The target is the flagellar protein FliT from Alphaproteobacteria.

Target sequence: METILHYIQELQRMADDLAGGVSDVTRYEEECESFFARLEEIVGDNFPAQASFLEARLTGARANMAYLLRQQGDMERHQSLVKRGLDGIYQSLKNPPLQVEADDGEGDYTY

Starting binder: MKKLKKQKEKLKKSKKEFLEQSEEILELIEEQLENDDDGDKKEIEEIALEAAIFIFLYVQFILKQIKKIIKEEKKEKKKEKQ

Folding the sequences together gives this model.
Amino acid sequence: METILHYIQELQRMADDLAGGVSDVTRYEEECESFFARLEEIVGDNFPAQASFLEARLTGARANMAYLLRQQGDMERHQSLVKRGLDGIYQSLKNPPLQVEADDGEGDYTY
Amino acid sequence: MKKLKKQKEKLKKSKKEFLEQSEEILELIEEQLENDDDGDKKEIEEIALEAAIFIFLYVQFILKQIKKIIKEEKKEKKKEKQ
């Protein structure tokens, strides 16, 4: 868990550095490719029960990125994709899933 | 040159909005991890991983946009010389 938060913080620092205006992005490109490989390792090592689901989400996110980068006006479409993704995560954090230790109800009503 | 300037300004604004949003998400994740028991950590970890995926996608996007800006600056410098 702390490893994922550390990687999020590293990504934020990379985005901030890039926002400050860099003239050479090759180093950051190499870091991004290495970082994607690390994410795949984290899924396989730490989430084996969810690995197929999370790998599908990684693959889908990567495919969406490649598609948006090929389209005209990809700045606006990419911003919209990322914003909606982050909004969904924000809503998930505000409305958390069922609490396992604090059984307030009789359990899940999912079919 | 003016076209590139507008592209850079749009990128700066987009980065600022993104960084603000990602920081809010990170703070919420950290808050929930401090208030949570061991049983709920797997669900928060899955959400954190999804956040990392979207943040990574944005960083990749920023990198590719900066590469485009750098290439365009080189083209405009060549046109100024002829």
């Amino acid at each position: 868990m702390e490893t994922i938060l550390h990687y999020i913080q590293e990504l934020q620092r990379m985005a901030d550095d890039l926002a400050g205006g860099v003239s050479d992005v090759t180093r950051y490109e190499e870091e991004c490719e290495s970082f994607f490989a690390r994410l795949e390792e984290i899924v396989g090592d730490n989430f084996p029960a969810q690995a197929s689901f999370l790998e599908a989400r990684l693959t889908g996110a990567r495919a969406n990125m490649a598609y948006l980068l090929r389209q005209q006006g990809d700045m606006e479409r990419h911003q919209s994709l990322v914003k909606r993704g982050l909004d969904g995560i924000y809503q998930s954090l505000k409305n958390p899933p069922l609490q396992v230790e604090a059984d307030d109800g009789e359990g899940d009503y999912t079919y | 040159m003016k076209k590139l300037k507008k592209q850079k300004e749009k990128l700066k604004k987009s980065k600022k909005e993104f960084l603000e949003q990602s920081e809010e998400i990170l703070e919420l994740i950290e808050e929930q991890l401090e208030n949570d028991d061991d049983g709920d950590k797997k669900e928060i970890e899955e959400i954190a991983l999804e956040a990392a995926i979207f943040i990574f996608l944005y960083v990749q996007f920023i990198l590719k946009q900066i590469k485009k800006i750098i290439k365009e600056e080189k083209k405009e410098k060549k046109k100024e010389k002829q």

Every structure and ranking here reflects a model's prediction of the interface, with nothing measured at the bench.

## Trial 1

E24K changed a binder glutamate that grazed target Tyr90, and L57K replaced a leucine packed against Ala61 and Met65. The variant ranked worse than its parent, the starting design, and was dropped. It could not be placed confidently on the target. Putting a charge against nonpolar side chains at position 57 may have been costly, though neither mutation was tested alone.

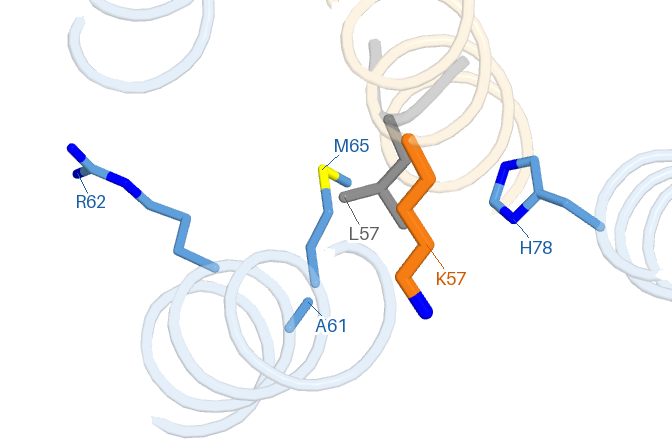
L57K near target Ala61 and Met65, with the old side chain gray, the new one orange and target residues blue. Only one of the repeated predictions is pictured each time, with dashes for its possible hydrogen bonds; the text goes by what most predictions agree on, which may be fewer bonds.

## Trial 2

L49F enlarged a leucine touching target Val43, Phe47 and Leu54, while I66K replaced an isoleucine resting on Leu18. This pair ranked far better and became the parent. Binder Phe49 packed against target Leu39, Val43 and Leu54. Binder Lys66 kept the Leu18 contact, reached Val22 and hydrogen-bonded to the target backbone at Gly20 and Val22. Both changes plausibly helped: a ring fills more hydrophobic space, and lysine combines a greasy stem with a tip that can bond to loop carbonyls.

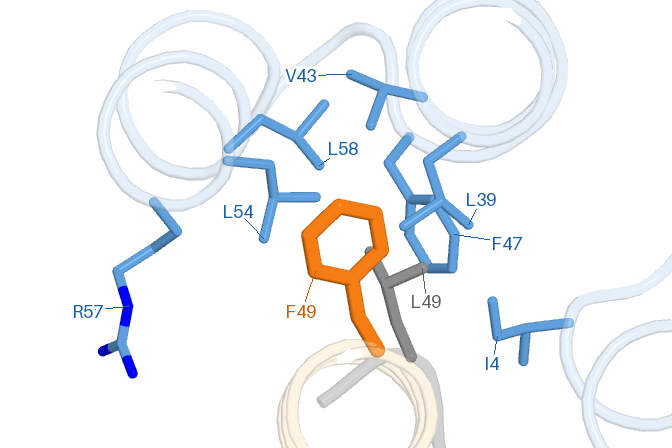
L49F among target Leu39, Val43, Phe47 and Leu54.

## Trial 3

G39K added a side chain where the binder had no steady contact, and I44V shortened one that brushed target Leu93. The result ranked better, so both were carried forward. Binder Lys39 only skimmed target Gln99, and Val44 had no consistent partner. These contacts explain little, although replacing glycine with lysine may have steadied the binder's second helix.

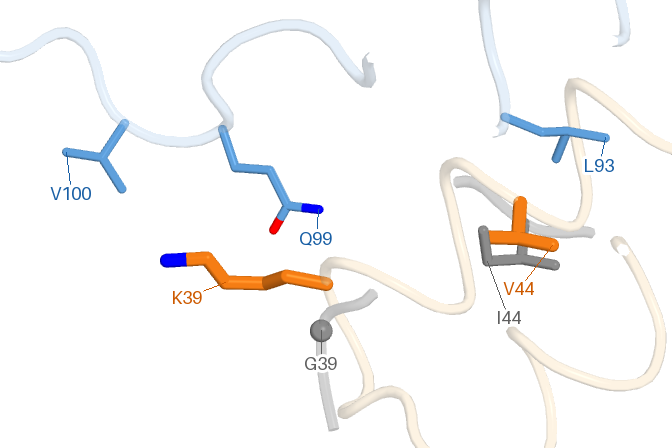
I44V and G39K with target Leu93, Gln99 and Val100.

## Trial 4

E43Q neutralized a glutamate lying on target Pro97. F54L removed a ring that covered Gly85, Leu86 and Ile89. The ranking was about the same, and the parent stayed. Binder Gln43 only brushed the proline, while Leu54 traded target Ile89 for Val82, suggesting that this patch accepts a nonaromatic hydrophobe too.

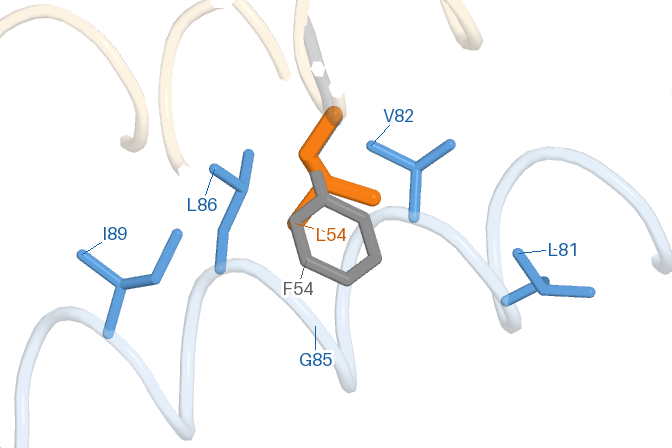
F54L beside target Val82, Gly85, Leu86 and Ile89.

## Trial 5

I25L reshaped a side chain packed on target Leu86, Ile89 and Tyr90, and Q60E charged one touching Cys32 and Leu69. Together they ranked far worse and were discarded. Binder Leu25 lost target Leu86. Binder Glu60 formed a salt bridge with target Arg62 but also sat near the like-charged Glu33. Lost packing and repulsion could each have outweighed the new ion pair.

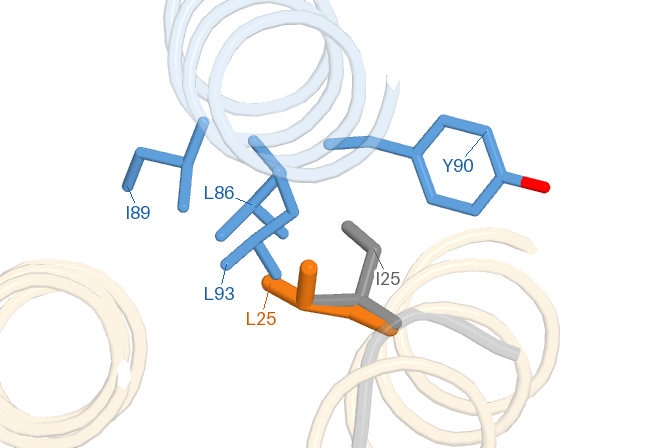
I25L against target Leu86, Ile89 and Tyr90.

## Trial 6

F18K replaced a ring contacting target Ala15 and Leu86, while E45M replaced a glutamate against Met1 and Phe47. This variant ranked far worse than the parent. Binder Met45 added target Ile4 to its contacts, but Lys18 merely grazed Gln79, Lys83 and Leu86. Losing the aromatic packing seems the likelier cost.

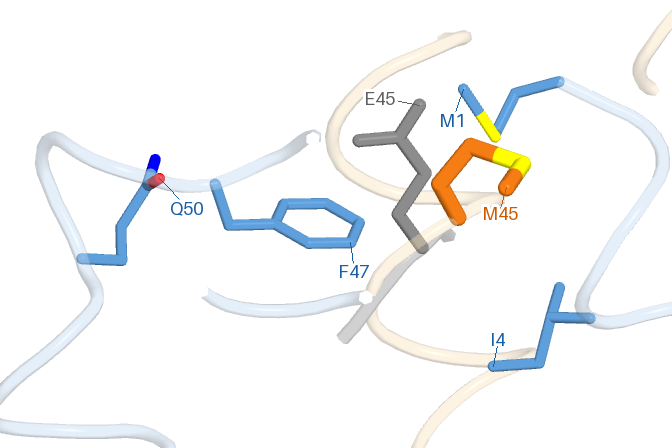
E45M near target Met1, Ile4 and Phe47.

## Trial 7

I25K introduced a charge against target Leu86, Ile89 and Tyr90. L33I altered the branching of a leucine touching Met1. The design ranked far worse, and the model found no convincing placement for it. Lysine was the more drastic substitution and probably suited its hydrophobic surroundings poorly.

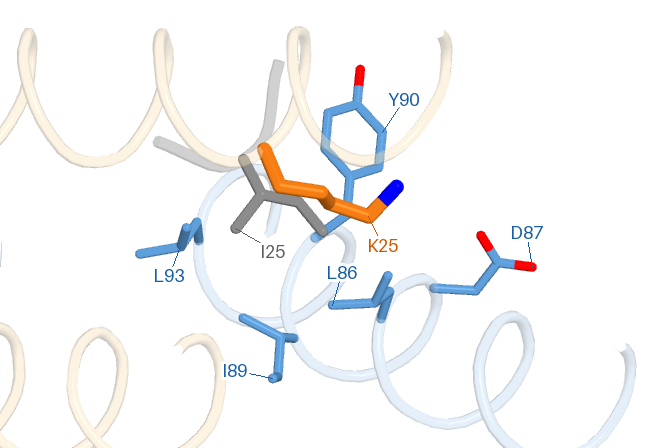
I25K with target Leu86, Ile89, Tyr90 and Leu93.

## Trial 8

I47V trimmed a side chain touching target Ile89, Ser92 and Leu93, and I62L reshaped one on Ala15, Leu18 and Ala19. Against the parent, this ranked worse. Binder Val47 no longer reached target Ser92, and Leu62 lost Ala19. Even conservative swaps can apparently loosen a close fit.

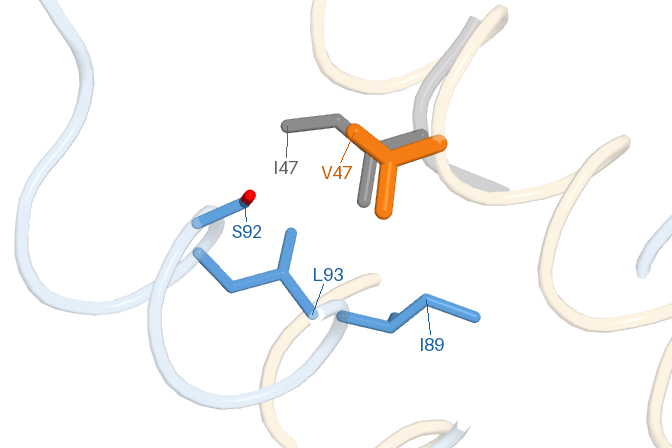
I47V beside target Ile89, Ser92 and Leu93.

## Trial 9

L19F enlarged a leucine lying across target Gln12 and Asp16, while V59I lengthened a valine on Leu11 and Met14. The pair ranked worse and was set aside. Binder Ile59 gained target Ala15, but Phe19 lost Gln12, as did the hydrogen bond from binder Glu23. The added bulk may have disturbed this polar patch.

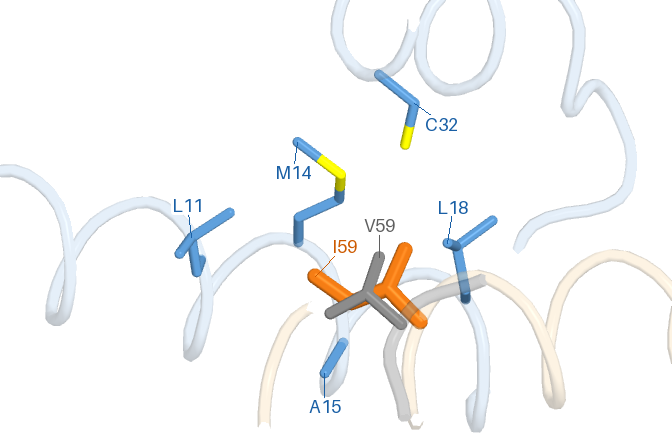
V59I among target Leu11, Met14 and Ala15.

## Trial 10

A52F put a ring where alanine met target Ile4 and Ile8. V59E placed an acid where valine met Leu11 and Met14. The combination ranked far worse, with no dependable bound arrangement. Crowding at position 52 or an unpaired buried charge at 59 could each account for that.

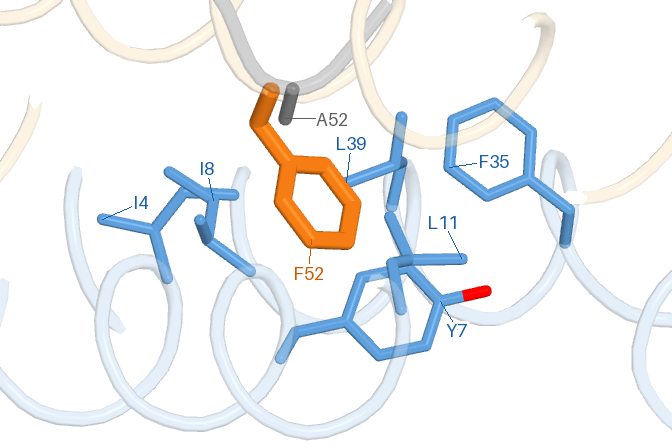
A52F, overlaid on the parent's pose, near target Ile4, Ile8 and Phe35.

## Trial 11

I25P replaced the isoleucine on target Leu86, Ile89 and Tyr90, and A52M extended the alanine facing Ile4 and Ile8. This design ranked worse. Binder Pro25 kept only target Tyr90, whereas Met52 touched Ile8, Phe35 and Leu39. A flexible chain could evidently be housed at 52, but proline gave up packing and probably strained the first helix.

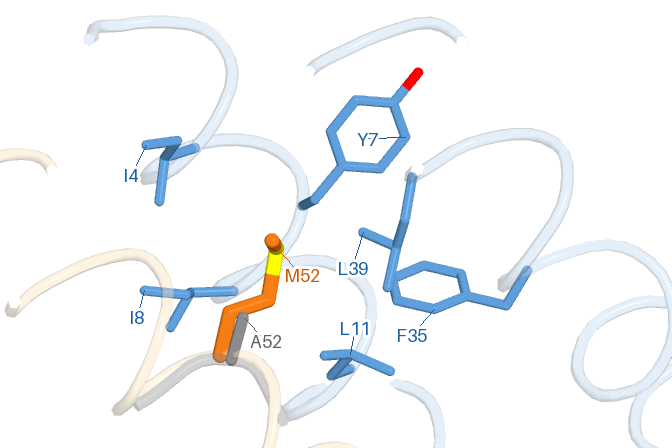
A52M among target Ile8, Phe35 and Leu39.

## Trial 12

A52P changed that same alanine by target Ile4 and Ile8, while I53W enlarged an isoleucine touching Ala61. The outcome was a far worse ranking and no reliable pose. Proline lacks the backbone hydrogen that a helix relies on, and tryptophan needs considerable room, so either could have disrupted the interface.

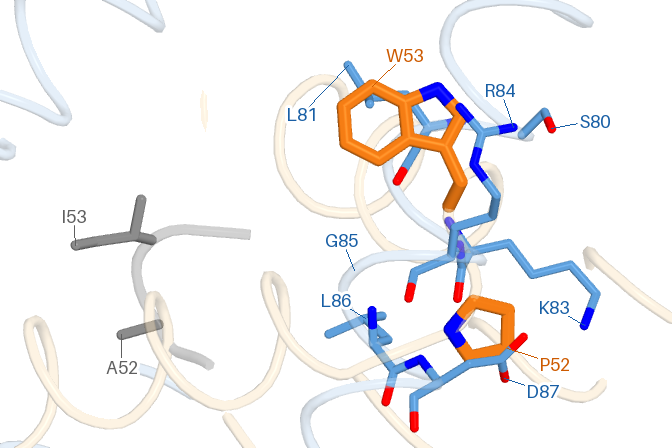
I53W and A52P, overlaid on the parent's pose, with target Leu81, Arg84 and Gly85.

## Trial 13

E45L replaced the glutamate on target Met1 and Phe47. K66D replaced the lysine that packed on Leu18 and Val22 and bonded to the loop backbone. These mutations ranked far worse. Binder Leu45 kept only target Phe47, and Asp66 faintly contacted Leu18 and Val25. Aspartate is short and cannot donate hydrogen bonds to carbonyls, which likely explains the lost grip on the loop.

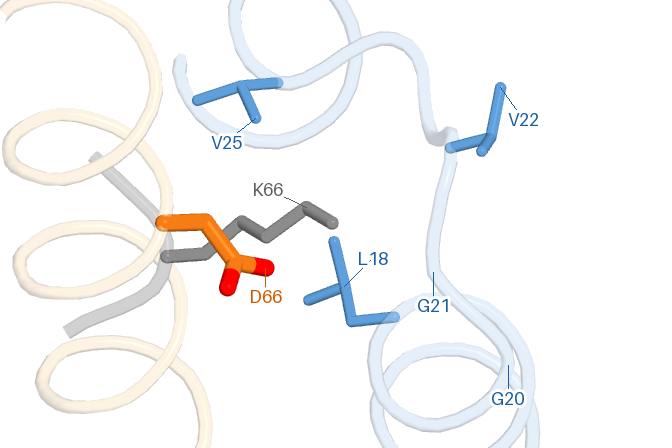
K66D near target Leu18, Gly20 and Val22.

## Trial 14

Q21N shortened a glutamine that packed on target Lys83 and Leu86 and hydrogen-bonded to Asp87 and the Lys83 backbone. I25S shrank the isoleucine on Leu86, Ile89 and Tyr90. The variant ranked far worse. Binder Asn21 retained only its packing on target Lys83, while Ser25 exchanged its packing for a hydrogen bond to the Leu86 backbone. Both side chains were probably too short to cover this helix.

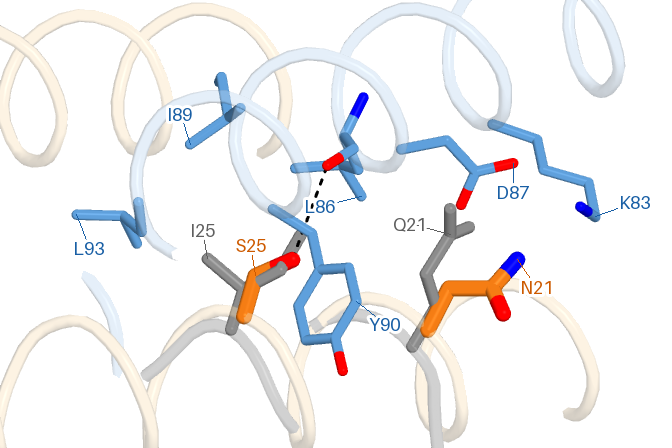
I25S and Q21N facing target Lys83, Leu86, Asp87 and Tyr90.

## Trial 15

L33E charged the leucine against target Met1, and L63V shortened one touching Leu18, Val25 and Glu29. Compared with the parent, the pair ranked far worse. Binder Glu33 still met target Met1, but Val63 lost Val25. Reduced reach and a charge against methionine may both have contributed.

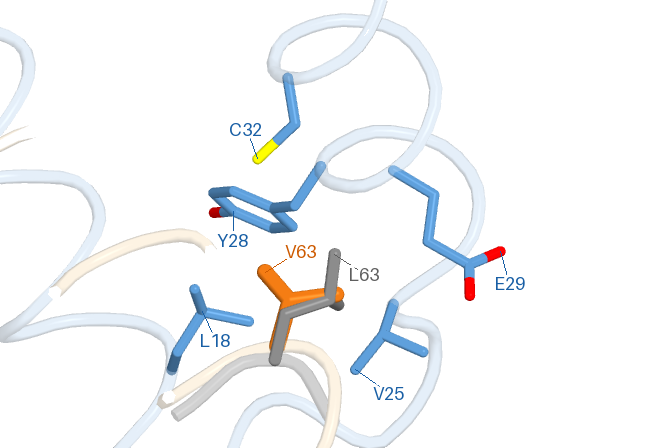
L63V near target Leu18, Val25 and Glu29.

## Trial 16

F56V shrank a ring contacting target Leu11, Cys32, Phe35, Phe36 and Met65. Q60V made the glutamine on Cys32 and Leu69 nonpolar. This variant ranked better and replaced the parent. Binder Val56 kept all the ring's partners except target Met65, which Val60 picked up alongside Cys32 and Leu69. The valines seemed to share this hydrophobic surface well, though their separate effects were unknown.

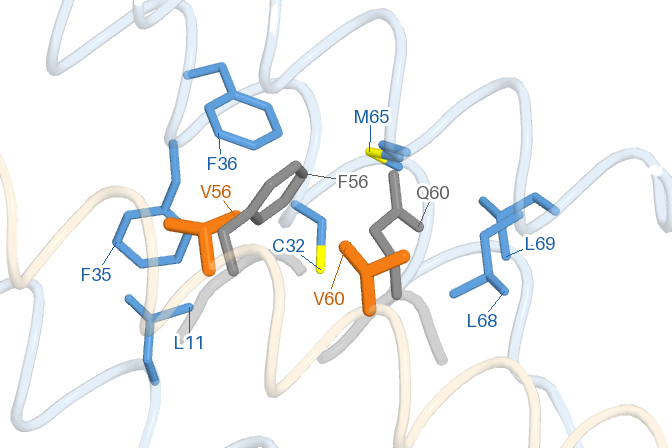
F56V and Q60V against target Leu11, Cys32, Phe35, Phe36, Met65 and Leu69.

## The final design

The design from trial 16 was the best overall. It carried G39K, I44V, L49F, F56V, Q60V and I66K, ranked far better than the start and had a confidently predicted interface.

Final binder: MKKLKKQKEKLKKSKKEFLEQSEEILELIEEQLENDDDKDKKEVEEIAFEAAIFIVLYVVFILKQKKKIIKEEKKEKKKEKQ

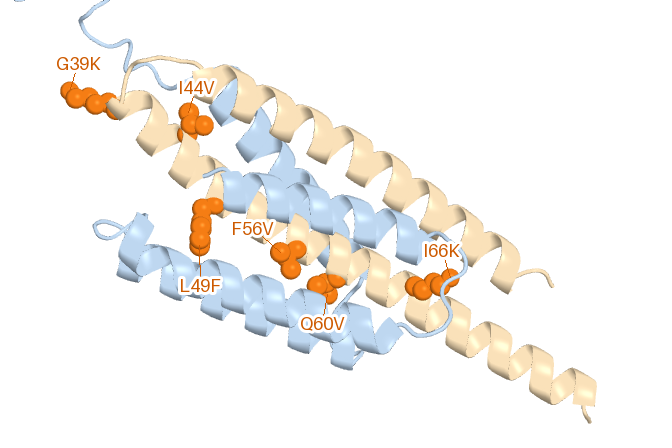
The final complex, with the target pale blue, the binder pale orange and side chains changed from the start as orange spheres.

## What the target wants

The predictions favored a closely fitted hydrophobic face along the binder's second helix, although mutations always came in pairs, leaving individual preferences as inferences. That face had phenylalanine at 49 against target Leu39, Val43 and Leu54, and valines at 56 and 60 around target Cys32, Phe36 and Met65. It also retained Ile47, a small Ala52, Leu57, Val59, Ile62 and Leu63. Position 54 appeared to accept phenylalanine or leucine.

On the first helix, the favored designs kept Phe18 and held Ile25 against target Leu86, Ile89 and Tyr90. Every variant that replaced this isoleucine ranked worse. Polar contacts seemed to need reach, with binder Gln21 extending to the target's Lys83 backbone and binder Lys66 to the loop backbone at Gly20 and Val22.

The predictions argued against new charges on the hydrophobic face, prolines within the helices, large rings at 52 or 53, and shorter side chains at 21, 25, 63 or 66.